# Editing a minibinder against an Alteromonadales HNH nuclease domain-containing protein

Target sequence: MSDYHVTFRTKKRTFRRKYKKEAAAIRAIHKFLLENESYPLLMITLMSPHNPIRVFKCHTELEDLDKKEVSFYKSKRWLALRFKVLAHFGANCMCCPRGVDNGTTINVDHIYPRSKYPELEYVIENLQVLCDKCNQGKLNIEIVDFRPQIYKDKLSEKLQLLGIKIQH

Starting binder, 81 residues: DEDEEEETEYENPLEALLEDFVLYAKFSGFKNMKDALKAFIKFLKANDPYPVDYKEFEKYAKKRWKKVKKLLGYDDFEENQ

The two are predicted to dock like this:
């Protein structure tokens, strides 16, 4: 019995999903809010017979799940992977023609985002190098690969080998 | 596995909001349309949700009070009490 009703409201779509467990509904809400962080207005309602109605507008309202996100980027496994990517590609943005300039932070960005494809979070073929400005700009375009074609092909091969289906 | 989804897409956002209202009234135990609608609109205003035209929604819901009663599924739900 799926008692937890979640209505997702965006400018483009309104849809509802049902969940058996509150924790599953909360994780889905957080994932959706994180994926749509740059979207100007969201309203998500969680309704059940067990708890008062809740409204969510921003992923920061879910502090425990946000702390988990910060913990990932501080992990030894992630930091080692970030180092490998930067050693291979250099600390140069793949979107804009400039390398690192004074005051510019370089990010290692997930091409297929962690929120939608957690199974790809440690896959090196899924990582690219972007400056802060381009990384912030990309937040409106979830899946953009700025790497040369050979790396795009390697990612496609890796997805096929892992049996991972890409959802549109 | 735990993330069971049964998705319904809405072309009319007012219909989705109407179904939210029905769930709200049902889970809160309201026995009449007047009180349920007043409380629901107060809840919406307190959360400042986008995009909601409260007057448009109120008209939409009142025209469909028989549908609301049917969806609630209990006999003692009244239109104006």
């Amino acid at each position: 019995m799926s008692d937890y009703h979640v209505t997702f409201r965006t400018k483009k779509r309104t849809f509802r999903r049902k969940y058996k467990k509150e924790a599953a509904a909360i994780r889905a809400i957080h994932k959706f809010l994180l994926e749509n962080e740059s979207y100007p207005l969201l309203m998500i309602t969680l309704m059940s017979p067990h708890n008062p109605i809740r409204v969510f507008k921003c992923h920061t309202e879910l502090e425990d799940l946000d702390k988990k996100e910060v913990s990932f980027y501080k992990s030894k496994r992630w930091l080692a992977l970030r180092f490998k990517v930067l050693a291979h590609f250099g600390a140069n943005c793949m979107c804009c023609p400039r390398g690192v300039d004074n005051g510019t932070t370089i990010n290692v960005d997930h091409i297929y985002p962690r929120s939608k494809y957690p199974e790809l979070e440690y896959v090196i073929e899924n990582l690219q190098v972007l400056c802060d400005k381009c990384n912030q700009g990309k937040l409106n375009i979830e899946i953009v690969d700025f790497r040369p074609q050979i790396y795009k092909d390697k990612l496609s091969e890796k997805l096929q080998l892992l049996g991972i289906k890409i959802q549109h | 596995d735990e993330d069971e989804e049964e998705e319904t897409e809405y072309e009319n956002p007012l219909e989705a909001l109407l179904e939210d209202f029905v769930l709200y009234a049902k889970f809160s135990g309201f026995k009449n349309m007047k009180d349920a609608l007043k409380a629901f609109i107060k809840f919406l205003k307190a959360n400042d949700p986008y995009p909601v035209d409260y007057k448009e929604f109120e008209k939409y819901a009142k025209k469909r009070w028989k549908k609301v009663k049917k969806l609630l599924g209990y006999d003692d739900f009244e239109e104006n009490q």

The site is an exposed sheet on the target, an HNH nuclease domain-containing protein from Alteromonadales. The binder's acidic first strand pairs with the target strand running from R13 to K18. Binder helix 1 lies across target H5, T7, R9, T45 and M47, while helix 2 and the loop after it reach target L41, M43, I53, V55 and K57.

All structures and outcomes here are computed, and none has been checked by experiment. Each mutant is made from the incumbent, the best design so far, and compared with it. Edits always refer to binder residues.

## Mutant 1: F27I

With F27I, computed binding goes down. The helix 1 phenylalanine spans target H5, M47, S48 and P49, whereas isoleucine reaches only S48 and P49. The smaller, branched side chain probably cannot cover this patch as a flat ring does. F27 stays.

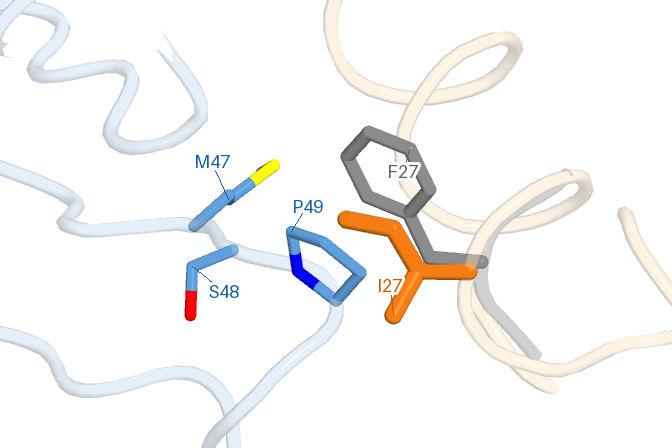
F27I beside target M47, S48 and P49, with the old binder laid onto the new pose; the old side chain is gray, the new one orange and target residues blue. In every panel, a dashed line is a polar contact in that particular model; a bond that most other predictions lack is treated as absent in the text.

## Mutant 2: D20E

D20E leaves computed binding about level. In helix 1, aspartate forms salt bridges with target R9 and R16, hydrogen-bonds to T7 and T45, and rests against T7 and M47. The longer glutamate keeps most of this but gives up the R16 bridge and T7 hydrogen bond. Either acid seems to serve here, and the edit is not kept.

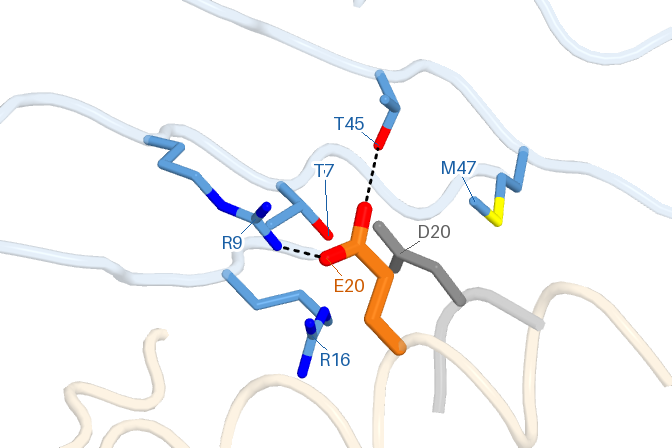
D20E among target T7, R9, R16, T45 and M47.

## Mutant 3: A16K and D48E

The A16K, D48E mutant is expected to be a much weaker binder. Before the edits, the backbone of A16 in helix 1 hydrogen-bonds to target R16, and loop residue D48 grazes target K57. Afterwards the binder cannot be placed reliably, so there are no new contacts to read. A lysine near the target's arginines could be crowded or repelled, but D48E may contribute. Both are dropped.

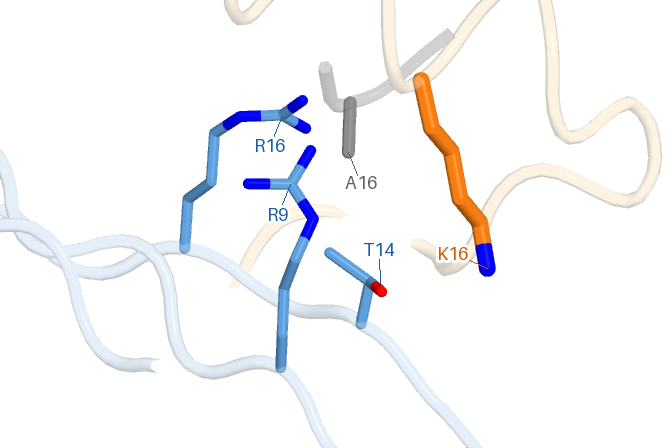
A16K with target R9, T14 and R16.

## Mutant 4: P13N and L17D

Together, P13N and L17D make little difference to computed binding. Both helix 1 positions go from glancing contact to a polar interaction: N13 hydrogen-bonds to target T14, and D17 pairs with target R9. Binder E2 meanwhile loses its salt bridge to target R27. The new bonds may only repay the cost of shedding water, and the incumbent stands.

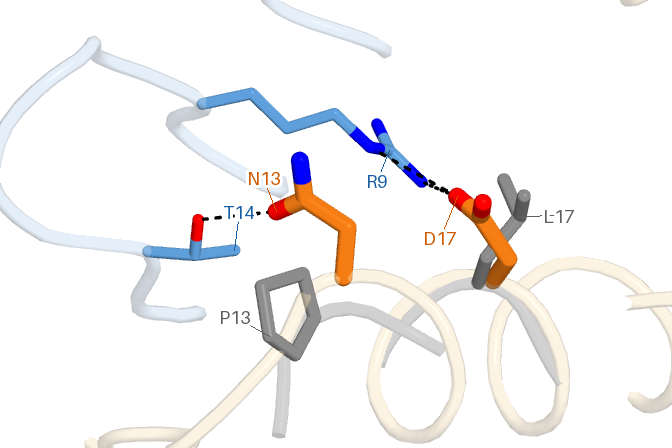
P13N and L17D next to target T14 and R9.

## Mutant 5: E4Y and D20E

Computed binding goes up with E4Y and D20E. In the N-terminal loop, E4 only brushes target K18 and Y19, but tyrosine settles against target R17 and Y19. An aromatic ring suits both an arginine's flat face and another ring. E20 behaves as in mutant 2, where it was neutral alone, so the tyrosine is the likelier source of the gain. Both edits enter the new incumbent.

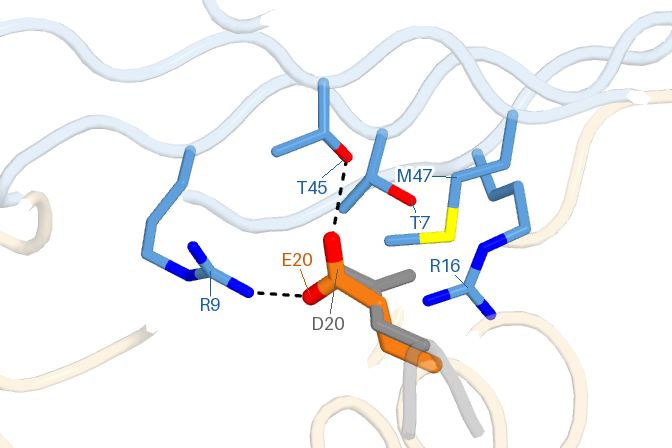
D20E, here accompanying E4Y, with target T7, R9, R16, T45 and M47.

## Mutant 6: S28K

S28K has no clear effect on computed binding. Serine in helix 1 hardly reaches target I53, while lysine lies against it. That added contact brings no charged partner for the lysine and apparently counts for little. S28 remains.

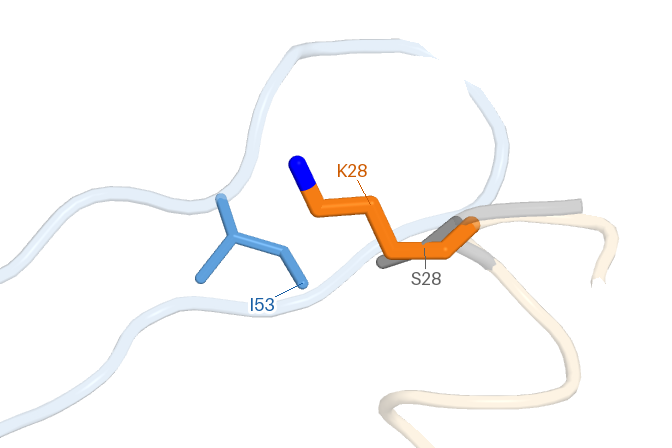
S28K beside target I53.

## Mutant 7: E2V and L44H

For E2V with L44H, computed binding holds roughly steady. Position 2 loses its salt bridge to target R27 and makes no lasting contact, though binder D3 takes over the bridge. In helix 2, L44 only skims target R9; histidine hydrogen-bonds to it and also meets target M43. Binder F43, however, loses touch with target M43 and T45. Gains and losses may cancel, and neither edit is kept.

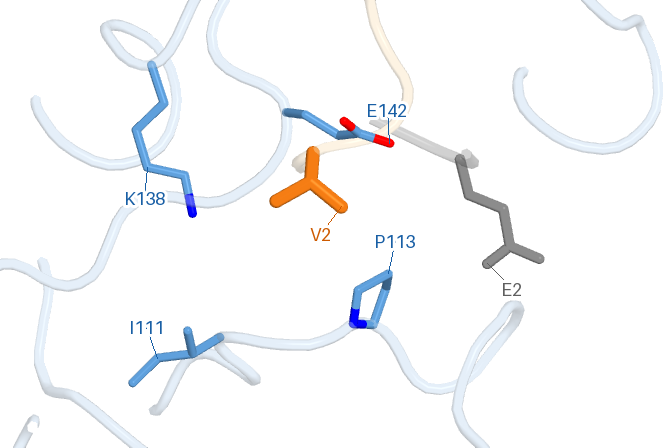
E2V with target I111, P113, K138 and E142, the old binder laid onto the new pose.

## Mutant 8: E2D and P49F

E2D plus P49F is expected to give a stronger binder. The shorter D2 lets go of target R27, which binder D3 picks up, and only grazes target R17, Y19 and A28. In the loop after helix 2, proline touches target L41 and M43, while phenylalanine covers M43 and T45. Binder E20 also gains a bridge to target R16. A ring against methionine is a plausible benefit, but the edits are not separated. This mutant becomes the incumbent.

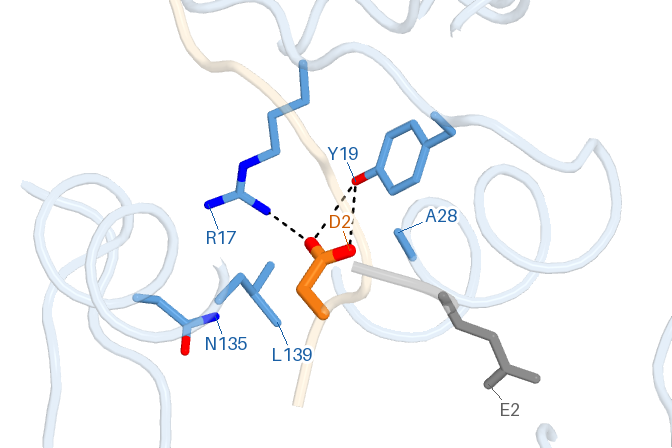
E2D with target R17, Y19, A28, N135 and L139, the old binder laid onto the new pose.

## Mutant 9: Y4E and E20D

Reverting with Y4E and E20D sends computed binding down. E4 forms a salt bridge with target K20 but abandons the tyrosine's contacts with R17 and Y19. D20 still bridges target R9 and R16 and adds a hydrogen bond to T7. Since the two acids performed alike in mutant 2, losing the ring is the more likely cause. Y4 and E20 stay.

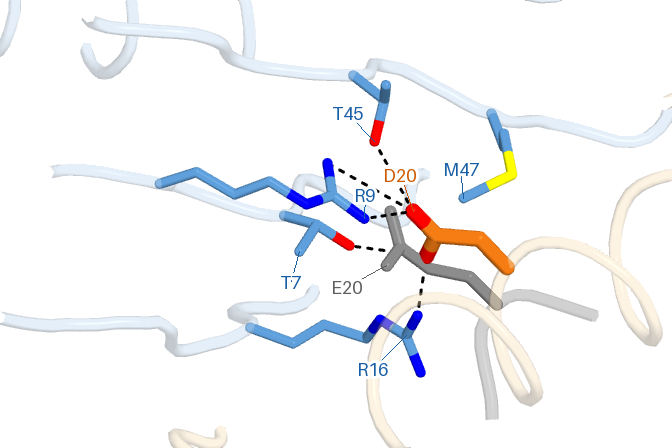
E20D among target T7, R9, R16, T45 and M47.

## Mutant 10: E20H and F43Y

Computed binding goes down sharply with E20H and F43Y. Histidine touches target T45 and M47, but the salt bridges to R9 and R16 and the hydrogen bond to T45 disappear. In helix 2, Y43 meets target I53 and V55 just as phenylalanine does. The contacts point toward the missing negative charge, although the added hydroxyl could also cost something. Both are rejected.

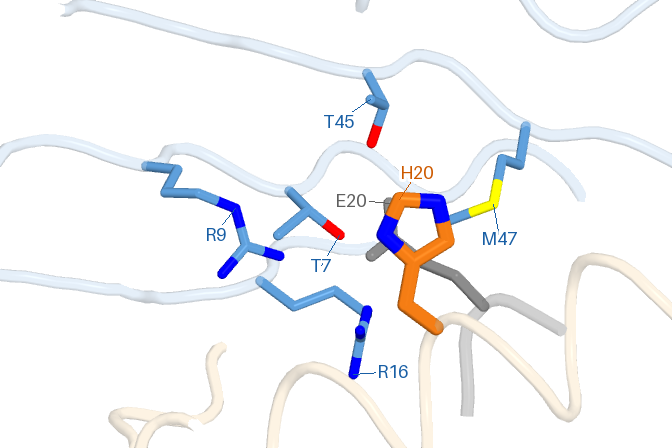
E20H with target T7, R9, R16, T45 and M47.

## Mutant 11: Y4M and E20H

A far weaker binder is also expected from Y4M with E20H. Methionine preserves the contacts with target R17 and Y19. H20 rests on target T7 and M47 without any of the glutamate's polar bonds, and binder A16 and E19 lose their links to target R16. A second large drop with H20 strengthens the case for an acid here, and leaves the effect of M4 unknown. The incumbent is unchanged.

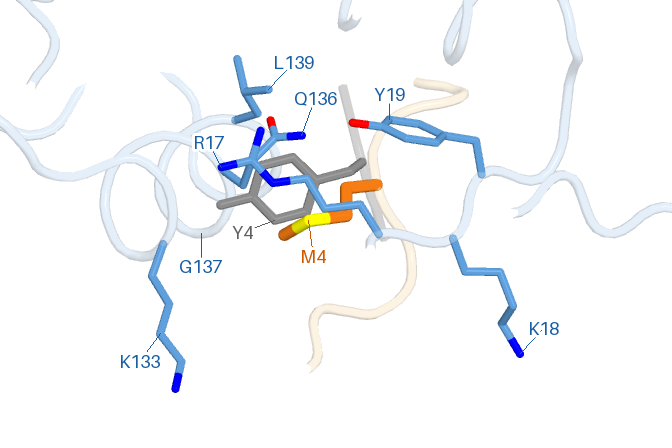
Y4M with target R17, K18, Y19, K133, Q136, G137 and L139.

## Mutant 12: E7Q and F43Y

With E7Q and F43Y, the design is expected to be a weaker binder. On the first strand, glutamine still lies against target F15 and R17, but the salt bridge to R17 becomes a hydrogen bond. Y43 keeps target I53 and loses V55. Either the lost charge or a poorer hydrophobic fit could be responsible, and neither edit goes forward.

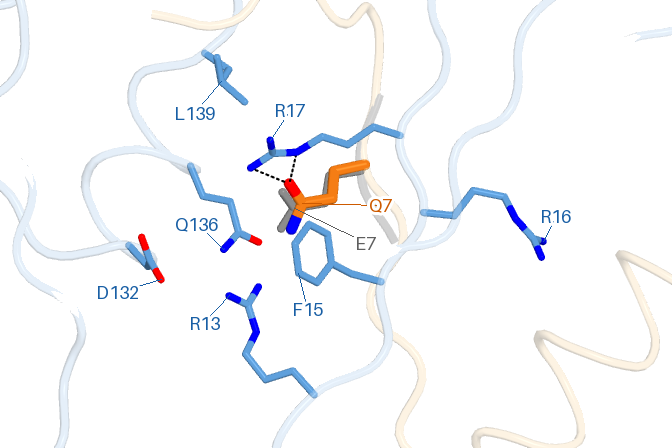
E7Q with target R13, F15, R16, R17, D132, Q136 and L139.

## Mutant 13: D2P

D2P takes computed binding up. Where aspartate only brushes the target, proline sits against target L139. Farther away, binder Y50 gains a hydrogen bond to the target L42 backbone, and binder P51 meets target M43. Proline may stiffen the terminus and hold a nonpolar surface toward the leucine, a contact that valine did not make in mutant 7. P2 joins the incumbent.

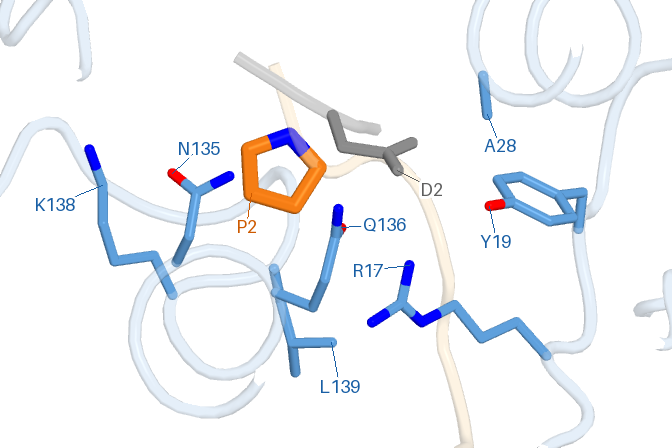
D2P with target R17, Y19, A28, N135, Q136, K138 and L139.

## Mutant 14: L23I and Y50G

Computed binding goes down when L23I and Y50G are combined. In helix 1, isoleucine keeps target M47 but trades H5 for I53. Loop residue Y50 lies across target L41, M43 and K57 and hydrogen-bonds to the L42 backbone; glycine retains only a faint touch on M43. Removing the ring looks like the larger loss, though L23I is not tested alone. Both are discarded.

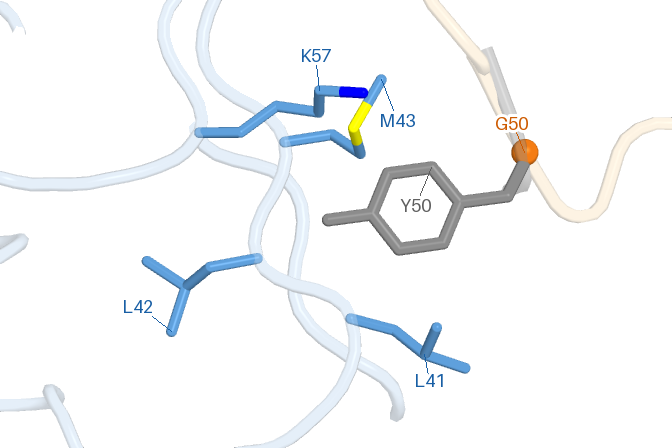
Y50G with target L41, L42, M43 and K57.

## Mutant 15: Y10H and E20D

Y10H with E20D yields what is expected to be a weaker binder. H10 keeps the strand's backbone pairing with target T14, but loses the tyrosine's close fit against T14 and R16 and its hydrogen bond to R16. D20 retains both arginine bridges and shifts its hydrogen bond from target T45 to T7. Given mutant 2, the smaller ring at position 10 is the main suspect. The incumbent holds.

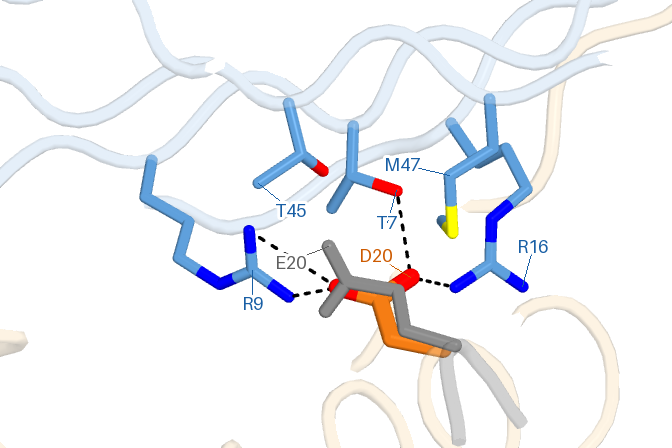
E20D, here accompanying Y10H, with target T7, R9, R16, T45 and M47.

## Mutant 16: E6W and E19Q

After E6W and E19Q, computed binding goes down. Tryptophan maintains the backbone pairing with target K18 and adds contact with target H5, but cannot form the salt bridge to K18. In helix 1, Q19 loses the bridge to target R16 and scarcely reaches it. Each edit removes an acid facing a basic residue, so either may matter. Neither is retained.

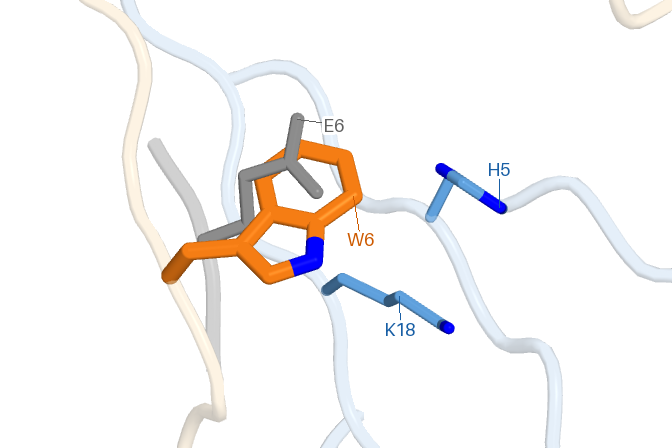
E6W beside target H5 and K18.

## Mutant 17: E20I and F43Y

E20I with F43Y drives computed binding far down. Isoleucine fits against target T7, T45 and M47 but offers no charge to R9 or R16. Y43 hydrogen-bonds to the target I53 backbone and again loses V55. Nonpolar contact at position 20 apparently cannot replace the acid, with the caveat that F43Y appears only in mutants that lose ground. Both are set aside.

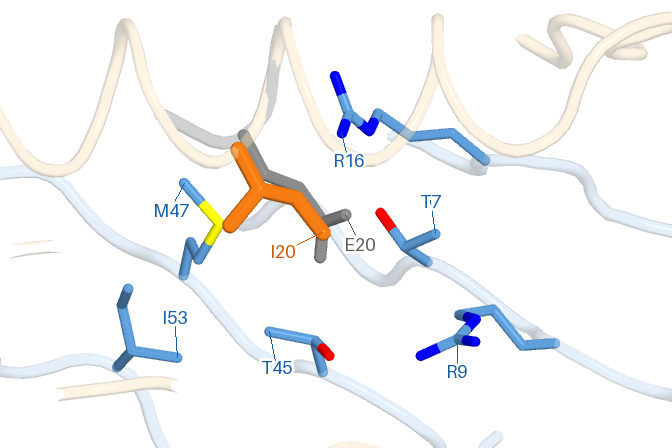
E20I with target T7, R9, R16, T45, M47 and I53.

## Mutant 18: Y10R and A16Q

The Y10R, A16Q mutant is expected to bind much more weakly. The binder shifts on the target, and R10 has no stable contact, losing even the backbone pairing with target T14. Q16 touches T14 but lacks alanine's backbone hydrogen bond to target R16, and binder E20 loses its R16 bridge too. Added positive charge, added bulk or both may unsettle this corner. Neither edit is kept.

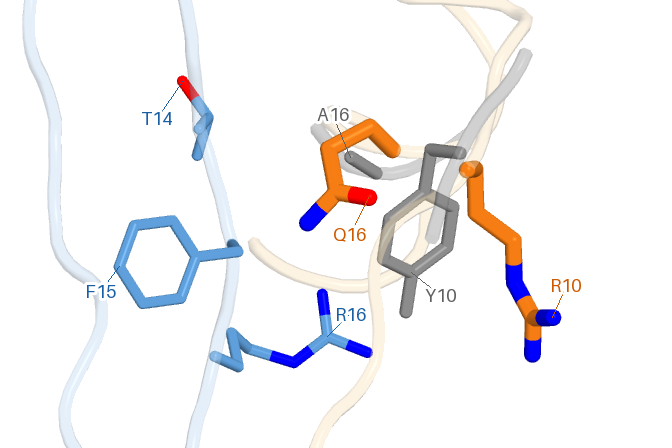
A16Q and Y10R with target T14, F15 and R16, the old binder laid onto the new pose.

## The final design

The best design is mutant 13, which differs from the start by E2P, E4Y, D20E and P49F. It is expected to be a much stronger binder than the starting design, and its interface is predicted with confidence.

Final sequence: DPDYEEETEYENPLEALLEEFVLYAKFSGFKNMKDALKAFIKFLKANDFYPVDYKEFEKYAKKRWKKVKKLLGYDDFEENQ

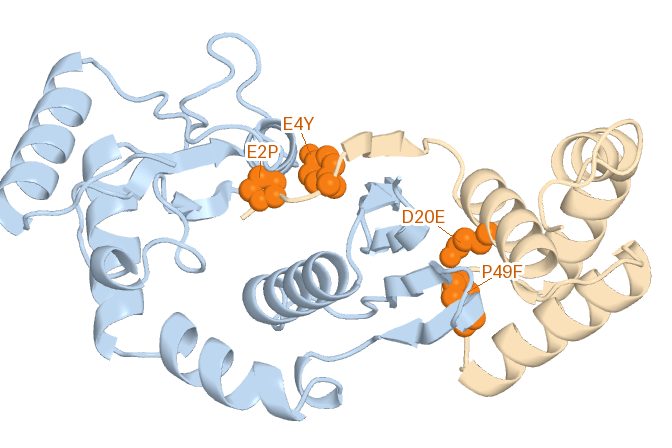
The final complex, with the target pale blue, the binder pale orange and the side chains that differ from the start as orange spheres.

## What this target wants

The predictions favor an acidic binder strand paired with the target's basic edge strand, with E6, E7 and helix residue E19 facing target K18, R17 and R16. The clearest preference is for an acid at binder position 20, where glutamate or aspartate can engage target R9 and R16. Every mutant with histidine or isoleucine there falls steeply, though each carries a second edit.

Around this charged center, the predictions favor rings. Binder F27 covers target H5 and M47 and outperforms isoleucine in a direct comparison. Paired edits support Y4 against target R17 and Y19, Y10 against T14 and R16, and F49 and Y50 around M43. Proline at binder position 2, beside target L139, helps on its own.

The predictions argue against removing those acids, shrinking those rings, or putting long or basic side chains at binder positions 10 and 16 near target R16. Phenylalanine also looks safer than tyrosine at binder position 43, over target I53 and V55. The new contacts tried at binder positions 13, 17, 28 and 44 bring no clear computed benefit.